A minibinder against a PfkB domain-containing protein from Gongylonema pulchrum

The binder covers a surface of this Gongylonema pulchrum PfkB domain-containing protein that combines an exposed strand edge, a largely hydrophobic sheet face and the flanking helices. Every structure and effect described here is a prediction, and none rests on a binding measurement.

Target sequence: MSKQILVVGLTCVDIINYVTSYPAEDSDSRVMKQVWTIGGNAANNVTVLNQLNSHSILFSAIPMNNPVITSLLGKVGISTKHCLQRTNCELPTSTVIVNEKKATRTIMHYRGKLQEPSLDELQATFPDIGVFSWIHFEGRNFENLLSMIRFVYNQRRNQRPKISLECEKVRDFETLEDAIPFADVIFISKDFARFISYRLGCYKTCFDRLYFHCHVLFRQ

Starting binder of 64 residues: MKKKIIDFGDNSKELREQIKSLLSEDLDDEDRAELMLTAVMLVRMGEPENKELIERVKKKLEEN

The binder's strand pairs with the target backbone from Asp184 to Ile188, while its second helix lies across target Ile5, Trp134, His136 and Phe187 and reaches the helix bearing Val48. Each mutant is made from the current lead, initially this starting design, and compared with it. Mutations always refer to the binder.

1. Asp10Asn changes a loop residue with no persistent partner, and Val43Thr a helix residue resting against target Val48. The pair is predicted to be tolerated, without gain, and is not retained. Asn10 remains free and Thr43 still meets Val48, probably because threonine preserves the branched shape of valine.

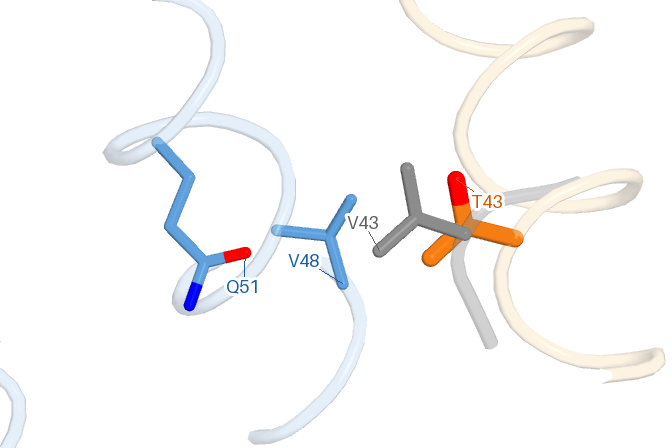
Val43Thr beside target Val48 and Gln51, with the old side chain gray, the new one orange and target residues blue. Throughout, dashed lines are the polar contacts of just the one model drawn; a bond that most other predictions lack is treated as absent in the text.

2. Lys4Leu replaces a strand residue that touches target Val185 and pairs with the backbone of Asp184 and Ile186; Val43Arg alters the contact with target Val48. The mutations are predicted to be tolerated, leaving the lead unchanged. The binder shifts: Leu4 meets target Ile186 and Cys214, and binder Lys3 takes over the bond to Asp184, perhaps compensating. Arg43 still reaches Val48.

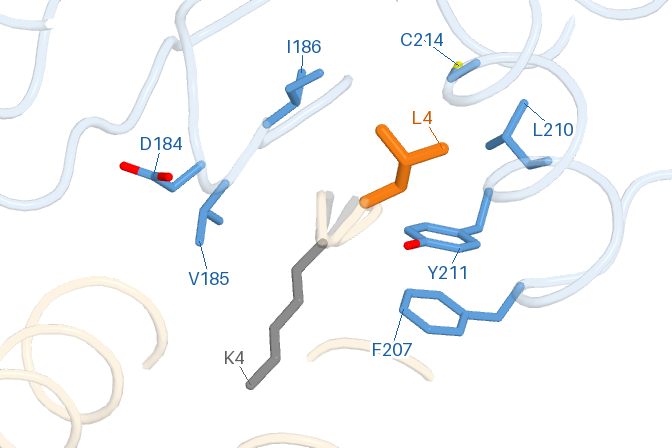
Lys4Leu with target Asp184, Val185, Ile186 and Cys214.

3. Ile5Leu and Phe8Ile both alter the strand, where Ile5 touches target Ile188, Phe207 and His213, and Phe8 spans target Glu166, Glu168 and Phe187 to Ser189. This mutant is predicted to be tolerated and is not kept. Leu5 contacts target Ile186 instead, and Ile8 loses the glutamates but keeps its backbone bond to Ile188, suggesting that pairing matters more than exact hydrophobic shape.

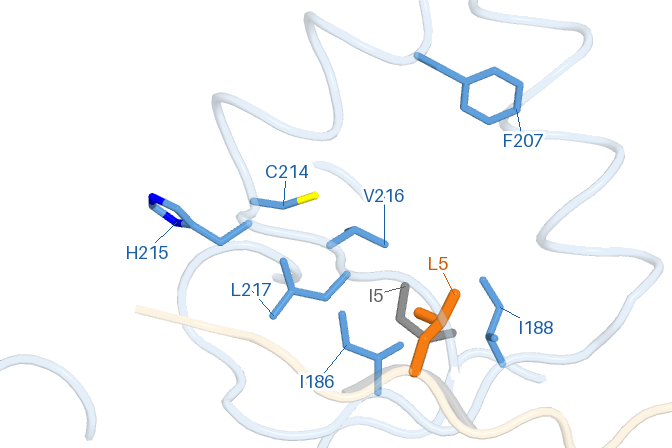
Ile5Leu among target Ile186, Ile188 and Phe207.

4. Lys3Leu replaces a loop lysine bonded to the backbone of target Pro181 and Ala183, and Leu37Asn a helix residue lying on target Trp134, His136 and Phe187. The combination is predicted to be severely damaging and is discarded. The binder cannot be placed reliably, so its contacts are unknown. A short polar amide plausibly suits the aromatic patch poorly, though neither mutation is tested alone.

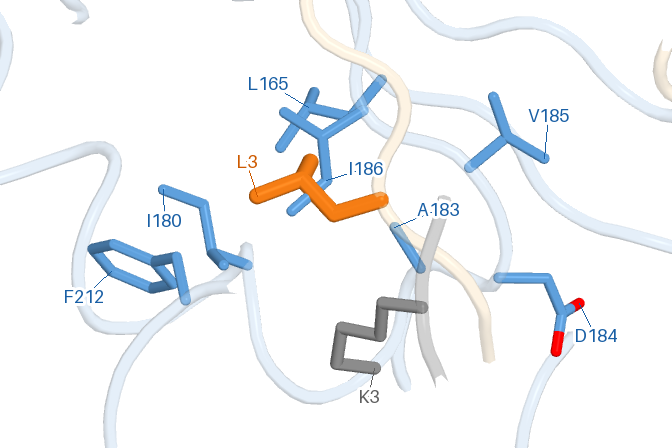
Lys3Leu laid onto the earlier design's pose, near target Ile180, Ala183 and Ile186.

5. Lys3Ile replaces the same backbone-bonded lysine, while Asp29Glu lengthens a helix residue that only grazes the target's N-terminus and Ser133. Together they are predicted to be advantageous, and the mutant becomes the current lead. Ile3 rests on target Ile186, Glu29 reaches target Ser133 and bonds to the backbone of target Lys3, and binder Leu37 gains target Leu49. Either the hydrophobic contact or the longer reach could account for the gain.

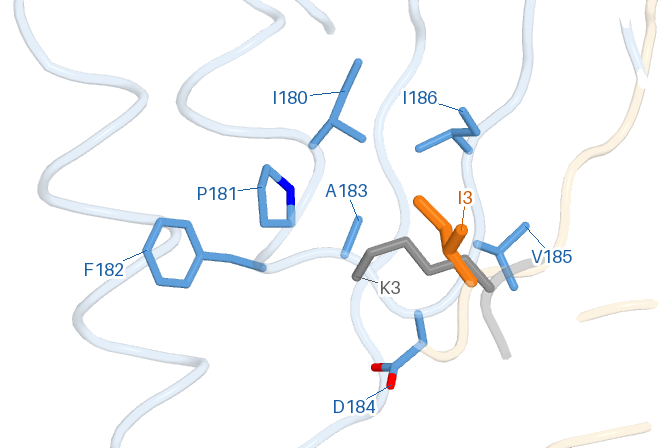
Lys3Ile beside target Ile180, Pro181 and Ile186.

6. Leu37Tyr and Val40Phe put rings on the second helix, where Leu37 covers target Leu49 and the aromatic patch, and Val40 sits against target Asn45, Val48 and Leu49. The predicted effect is strongly damaging, and the lead stands. No dependable binding arrangement emerges, possibly because one or both rings crowd a closely fitted surface.

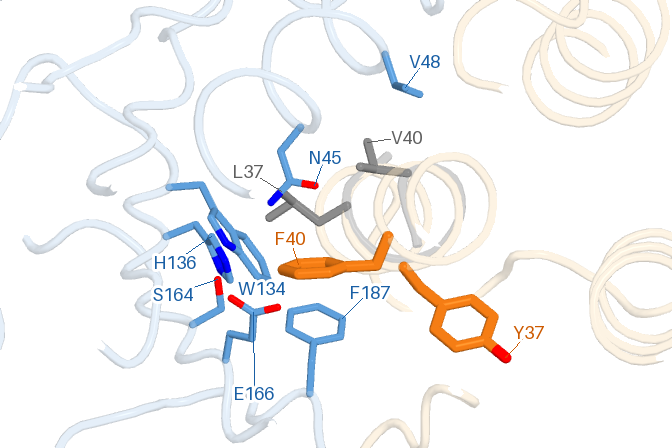
Leu37Tyr and Val40Phe with target Asn45, Val48, Trp134, His136 and Phe187.

7. Ala33Met enlarges a residue against target Ile5 and Trp134. Arg44Thr shortens one that hydrogen-bonds to target Asn41 and Asn45 and forms a salt bridge with Glu166. The mutant is predicted to be damaging and is dropped. Met33 retains only Trp134, Thr44 scarcely reaches the target, and binder Glu29 and Glu34 lose contacts. Lost polar bonds or crowding at position 33 may outweigh gains elsewhere, including a salt bridge from binder Glu14 to target Lys190.

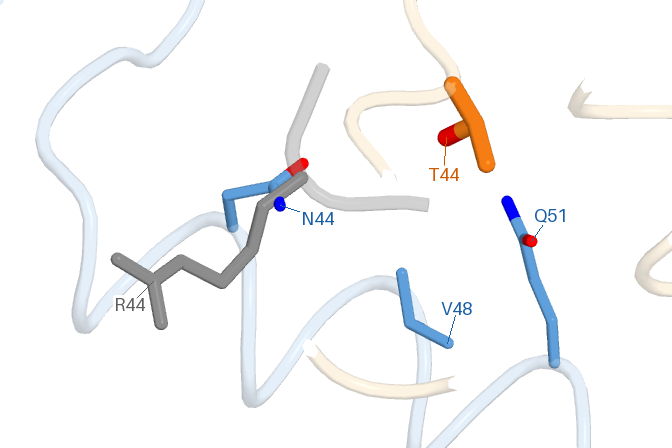
Arg44Thr near target Asn44, Val48 and Gln51, with the old binder laid onto the new pose.

8. Ile6Phe alters a strand residue that touches target Phe187 and pairs with Ile188; Gly9Trp and Glu14Trp replace residues without lasting contacts. All three together are predicted to be tolerated, and none is kept. Phe6 lies along target Phe187 to Ser189 without the backbone bond, Trp14 finds target Tyr211, and Trp9 stays unengaged. Added packing may simply offset weaker pairing.

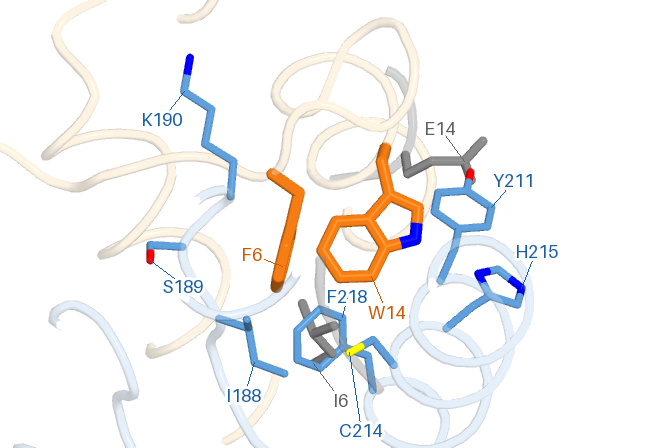
Ile6Phe and Glu14Trp near target Ile188, Ser189 and Tyr211, with the old binder laid onto the new pose.

9. Glu29Asn shortens the residue touching target Lys3 and Ser133, and Val40Leu enlarges the one against target Asn45, Val48 and Leu49. Predicted to be severely damaging, the pair is rejected. Asn29 loses the backbone bond to Lys3; Leu40 keeps its partners, but binder Leu37 parts from Leu49. Both insufficient reach and local crowding are plausible causes.

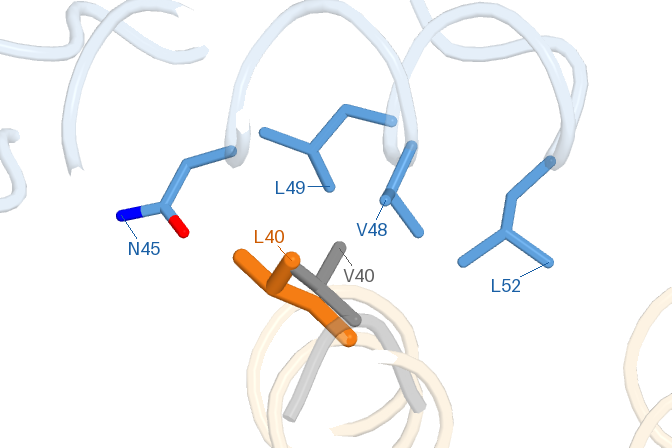
Val40Leu against target Asn45, Val48, Leu49 and Leu52.

10. Glu34Ser trims a side chain lying on target Trp134, and Leu61Gly removes one in the third helix that just brushes target Leu52. The result is predicted to be highly damaging, so the lead is retained. Without a reliable placement, contacts cannot explain this. Glycine may destabilize the binder's helix, and serine may cover Trp134 less well.

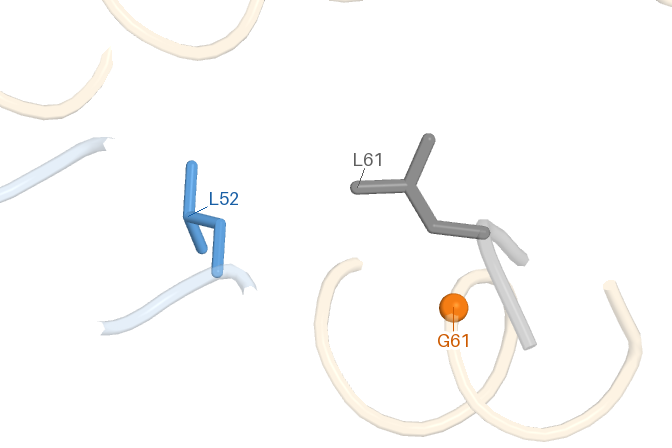
Leu61Gly laid onto the earlier design's pose, beside target Leu52.

11. Ile5Arg puts a charge where the strand touches target Ile188 and Leu210, while Val40Ile adds bulk against target Asn45, Val48 and Leu49. This mutant is predicted to be severely damaging and is set aside. The binder moves, with Arg5 against target Ile188 and Phe207. Ile40 keeps its neighbours, but Leu49 now meets binder Met36 in place of Leu37. Charge in a hydrophobic site is a likely cost, although Ile40 may contribute.

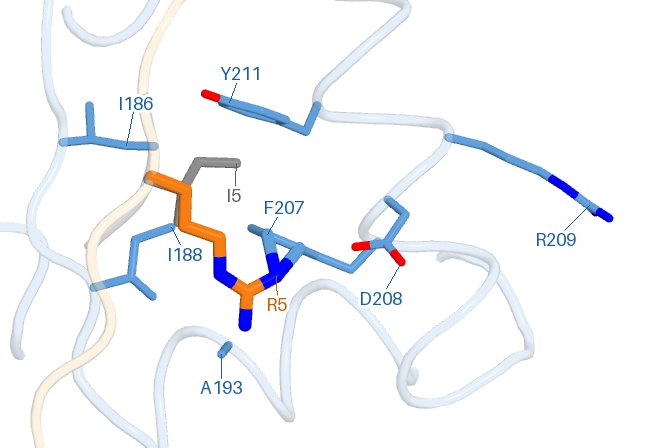
Ile5Arg among target Ile186, Ile188 and Phe207.

12. Glu30Gln neutralizes a helix residue beside target Lys162, and Met41Phe replaces one touching target Glu166 and Phe187. The mutations are predicted to be advantageous, and both enter the current lead. Gln30 bonds to the backbone of target Ser133 and Arg160, and Phe41 adds target His136. An amide can donate hydrogen bonds that a carboxylate cannot, and a ring may suit the aromatic patch, so either could be responsible.

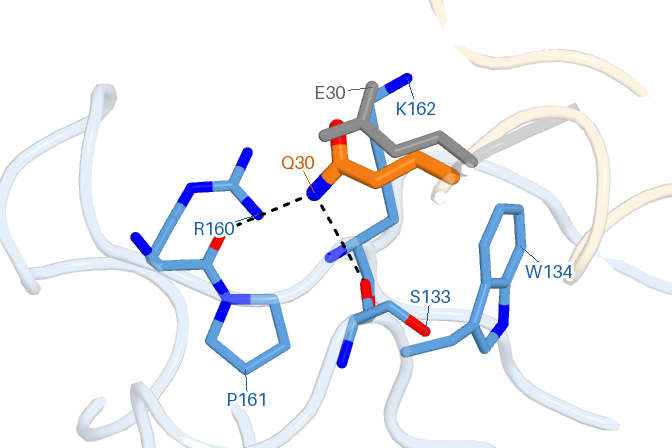
Glu30Gln with target Ser133, Arg160 and Lys162.

13. Glu14Pro alters a first-helix residue skimming target Tyr203 and Thr205, Ala33Gln the contact with target Ile5 and Trp134, and Val40Ile that with target Asn45, Val48 and Leu49. The set is predicted to be damaging and is not adopted. Pro14 is unengaged and Ile40 keeps its partners. Gln33 adds bonds to target Ser133 and the Lys3 backbone, but binder Gln30 loses Ser133 and binder Asp10 its salt bridge to target Lys190. Competition for Ser133, crowding or helix disruption by proline could each contribute.

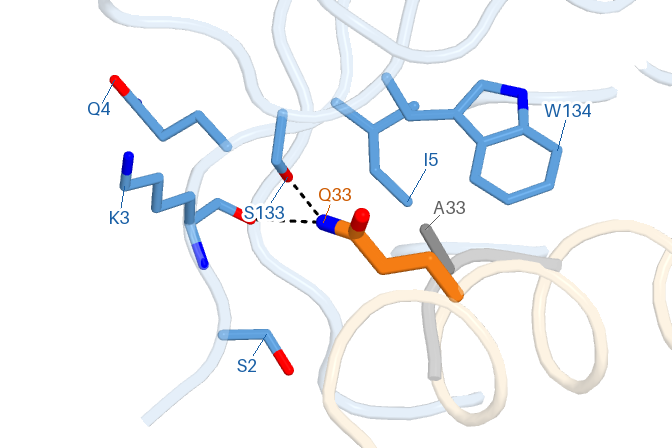
Ala33Gln near target Lys3, Ile5, Ser133 and Trp134.

14. Asp7Val replaces a strand residue only loosely near target Ile188 and Ala193, Phe8Tyr modifies the ring along target Phe187 to Ser189, and Asp10Gly removes the side chain salt-bridged to target Lys190. The predicted effect is advantageous, making this the current lead. Val7 nestles against target Ile188, Ala193 and Leu217, Tyr8 adds a backbone bond with Lys190, and Gly10 makes little contact. Better packing and longer strand pairing appear to outweigh the lost salt bridge, although the contributions cannot be separated.

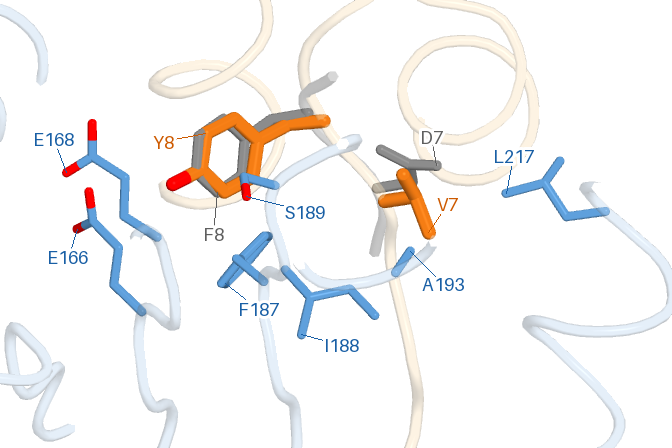
Phe8Tyr and Asp7Val with target Phe187, Ile188, Ala193 and Leu217.

15. Met36Glu changes a helix residue against target Ile5 and Ser54, and Val43Ile extends the one on target Val48. The pair is predicted to be tolerated but does not displace the lead. Glu36 keeps both partners and hydrogen-bonds to Ser54, Ile43 adds target Leu52, and binder Glu29 leaves target Ser133. The cost of partly burying a carboxylate may cancel the gains.

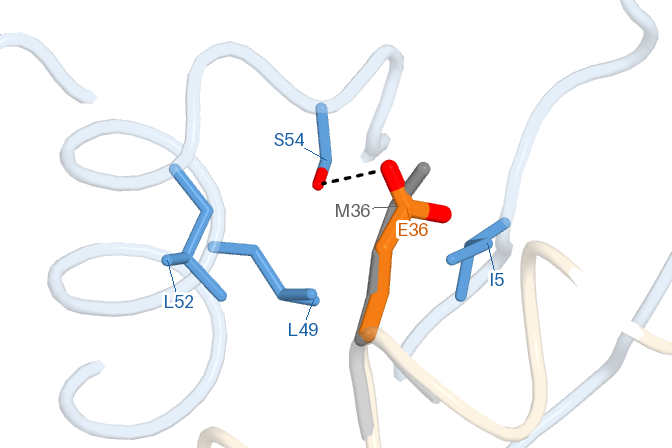
Met36Glu beside target Ile5, Leu49, Leu52 and Ser54.

16. Met36Glu, at the contact with target Ile5 and Ser54, now accompanies Leu37Met, where leucine lies on target Trp134 and His136. These mutations are predicted to be tolerated, and the lead stays. Glu36 again bonds to Ser54, while Met37 additionally reaches target Ile5, Leu49 and Phe187. Flexible, nonpolar methionine seems an adequate substitute for leucine.

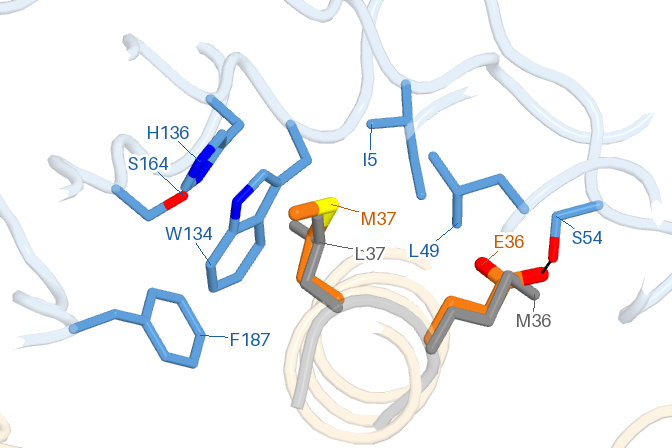
Leu37Met and Met36Glu with target Ser54, Trp134, His136 and Phe187.

17. Leu37Met is combined with Val43Ile, changing the residues on target Trp134 and His136 and on target Val48, respectively. The mutant is predicted to be tolerated and is not carried forward. Met37 adds target Leu49 and Phe187, Ile43 adds target Leu52, and binder Thr38 meets Phe187, while binder Glu29 loses target Ser133. The contacts do not explain why broader packing brings no benefit.

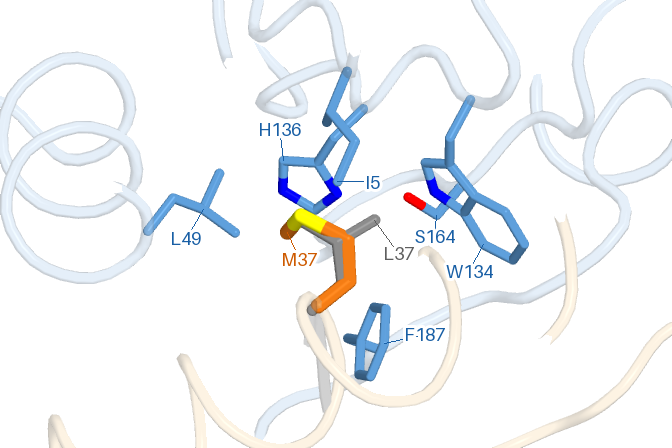
Leu37Met among target Leu49, Trp134, His136 and Phe187.

18. Lys2Pro replaces a loop residue in marginal contact with target Asp184 and Arg209, alongside Met36Glu at target Ile5 and Ser54. The combination is predicted to be tolerated, with no change of lead. Pro2 settles against Arg209, Glu36 bonds to Ser54, binder Leu37 gains target Ile5, and binder Glu29 loses target Ser133. These small exchanges apparently balance.

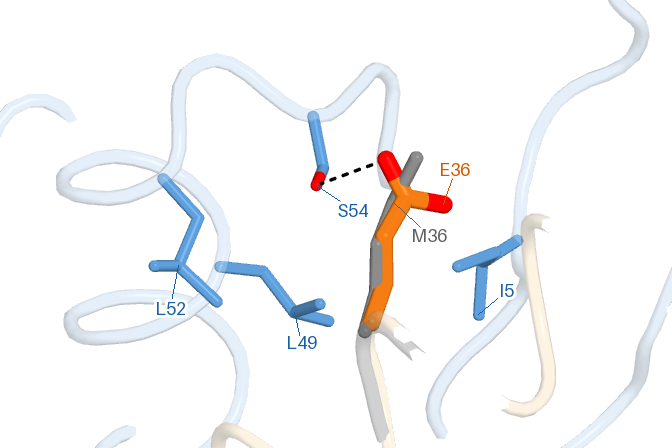
Met36Glu with target Ile5 and Ser54.

The best design is mutant 14, which carries Lys3Ile, Asp7Val, Phe8Tyr, Asp10Gly, Asp29Glu, Glu30Gln and Met41Phe. Together these are predicted to be strongly advantageous over the start, and the interface is modelled with confidence.

Final binder sequence: MKIKIIVYGGNSKELREQIKSLLSEDLDEQDRAELMLTAVFLVRMGEPENKELIERVKKKLEEN

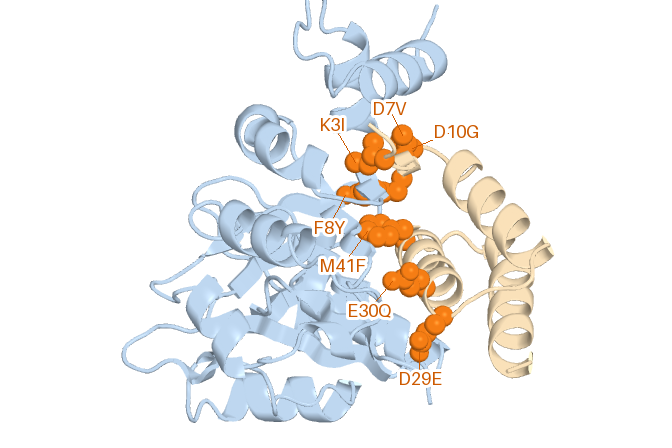
The final complex, with the target pale blue, the binder pale orange and side chains that differ from the start as orange spheres.

Against this target, the predictions favor a strand whose positions 4, 6 and 8 pair with the target backbone from Asp184 to Lys190. Aliphatic side chains at binder positions 3, 5 and 7 cover the hydrophobic surface around target Ile186 and Ile188. On the second helix, they favor leucine or methionine at 37 and phenylalanine at 41 over the aromatic patch, with compact Ala33 and Val40 alongside. Polar residues secure the ends of this helix: Glu29 and Gln30 reach the target backbone, and Arg44 engages target Asn45 and Glu166. Binder position 43 accepts varied side chains, and 36 accepts glutamate.

The predictions argue against charge at binder position 5, asparagine or tyrosine at 37, larger residues at 33 or 40, shorter ones at 29, 34 or 44, and glycine at 61. Each warning comes from combined mutations, and the most consistent concerns Val40, whose enlargement appears only in mutants predicted to be damaging.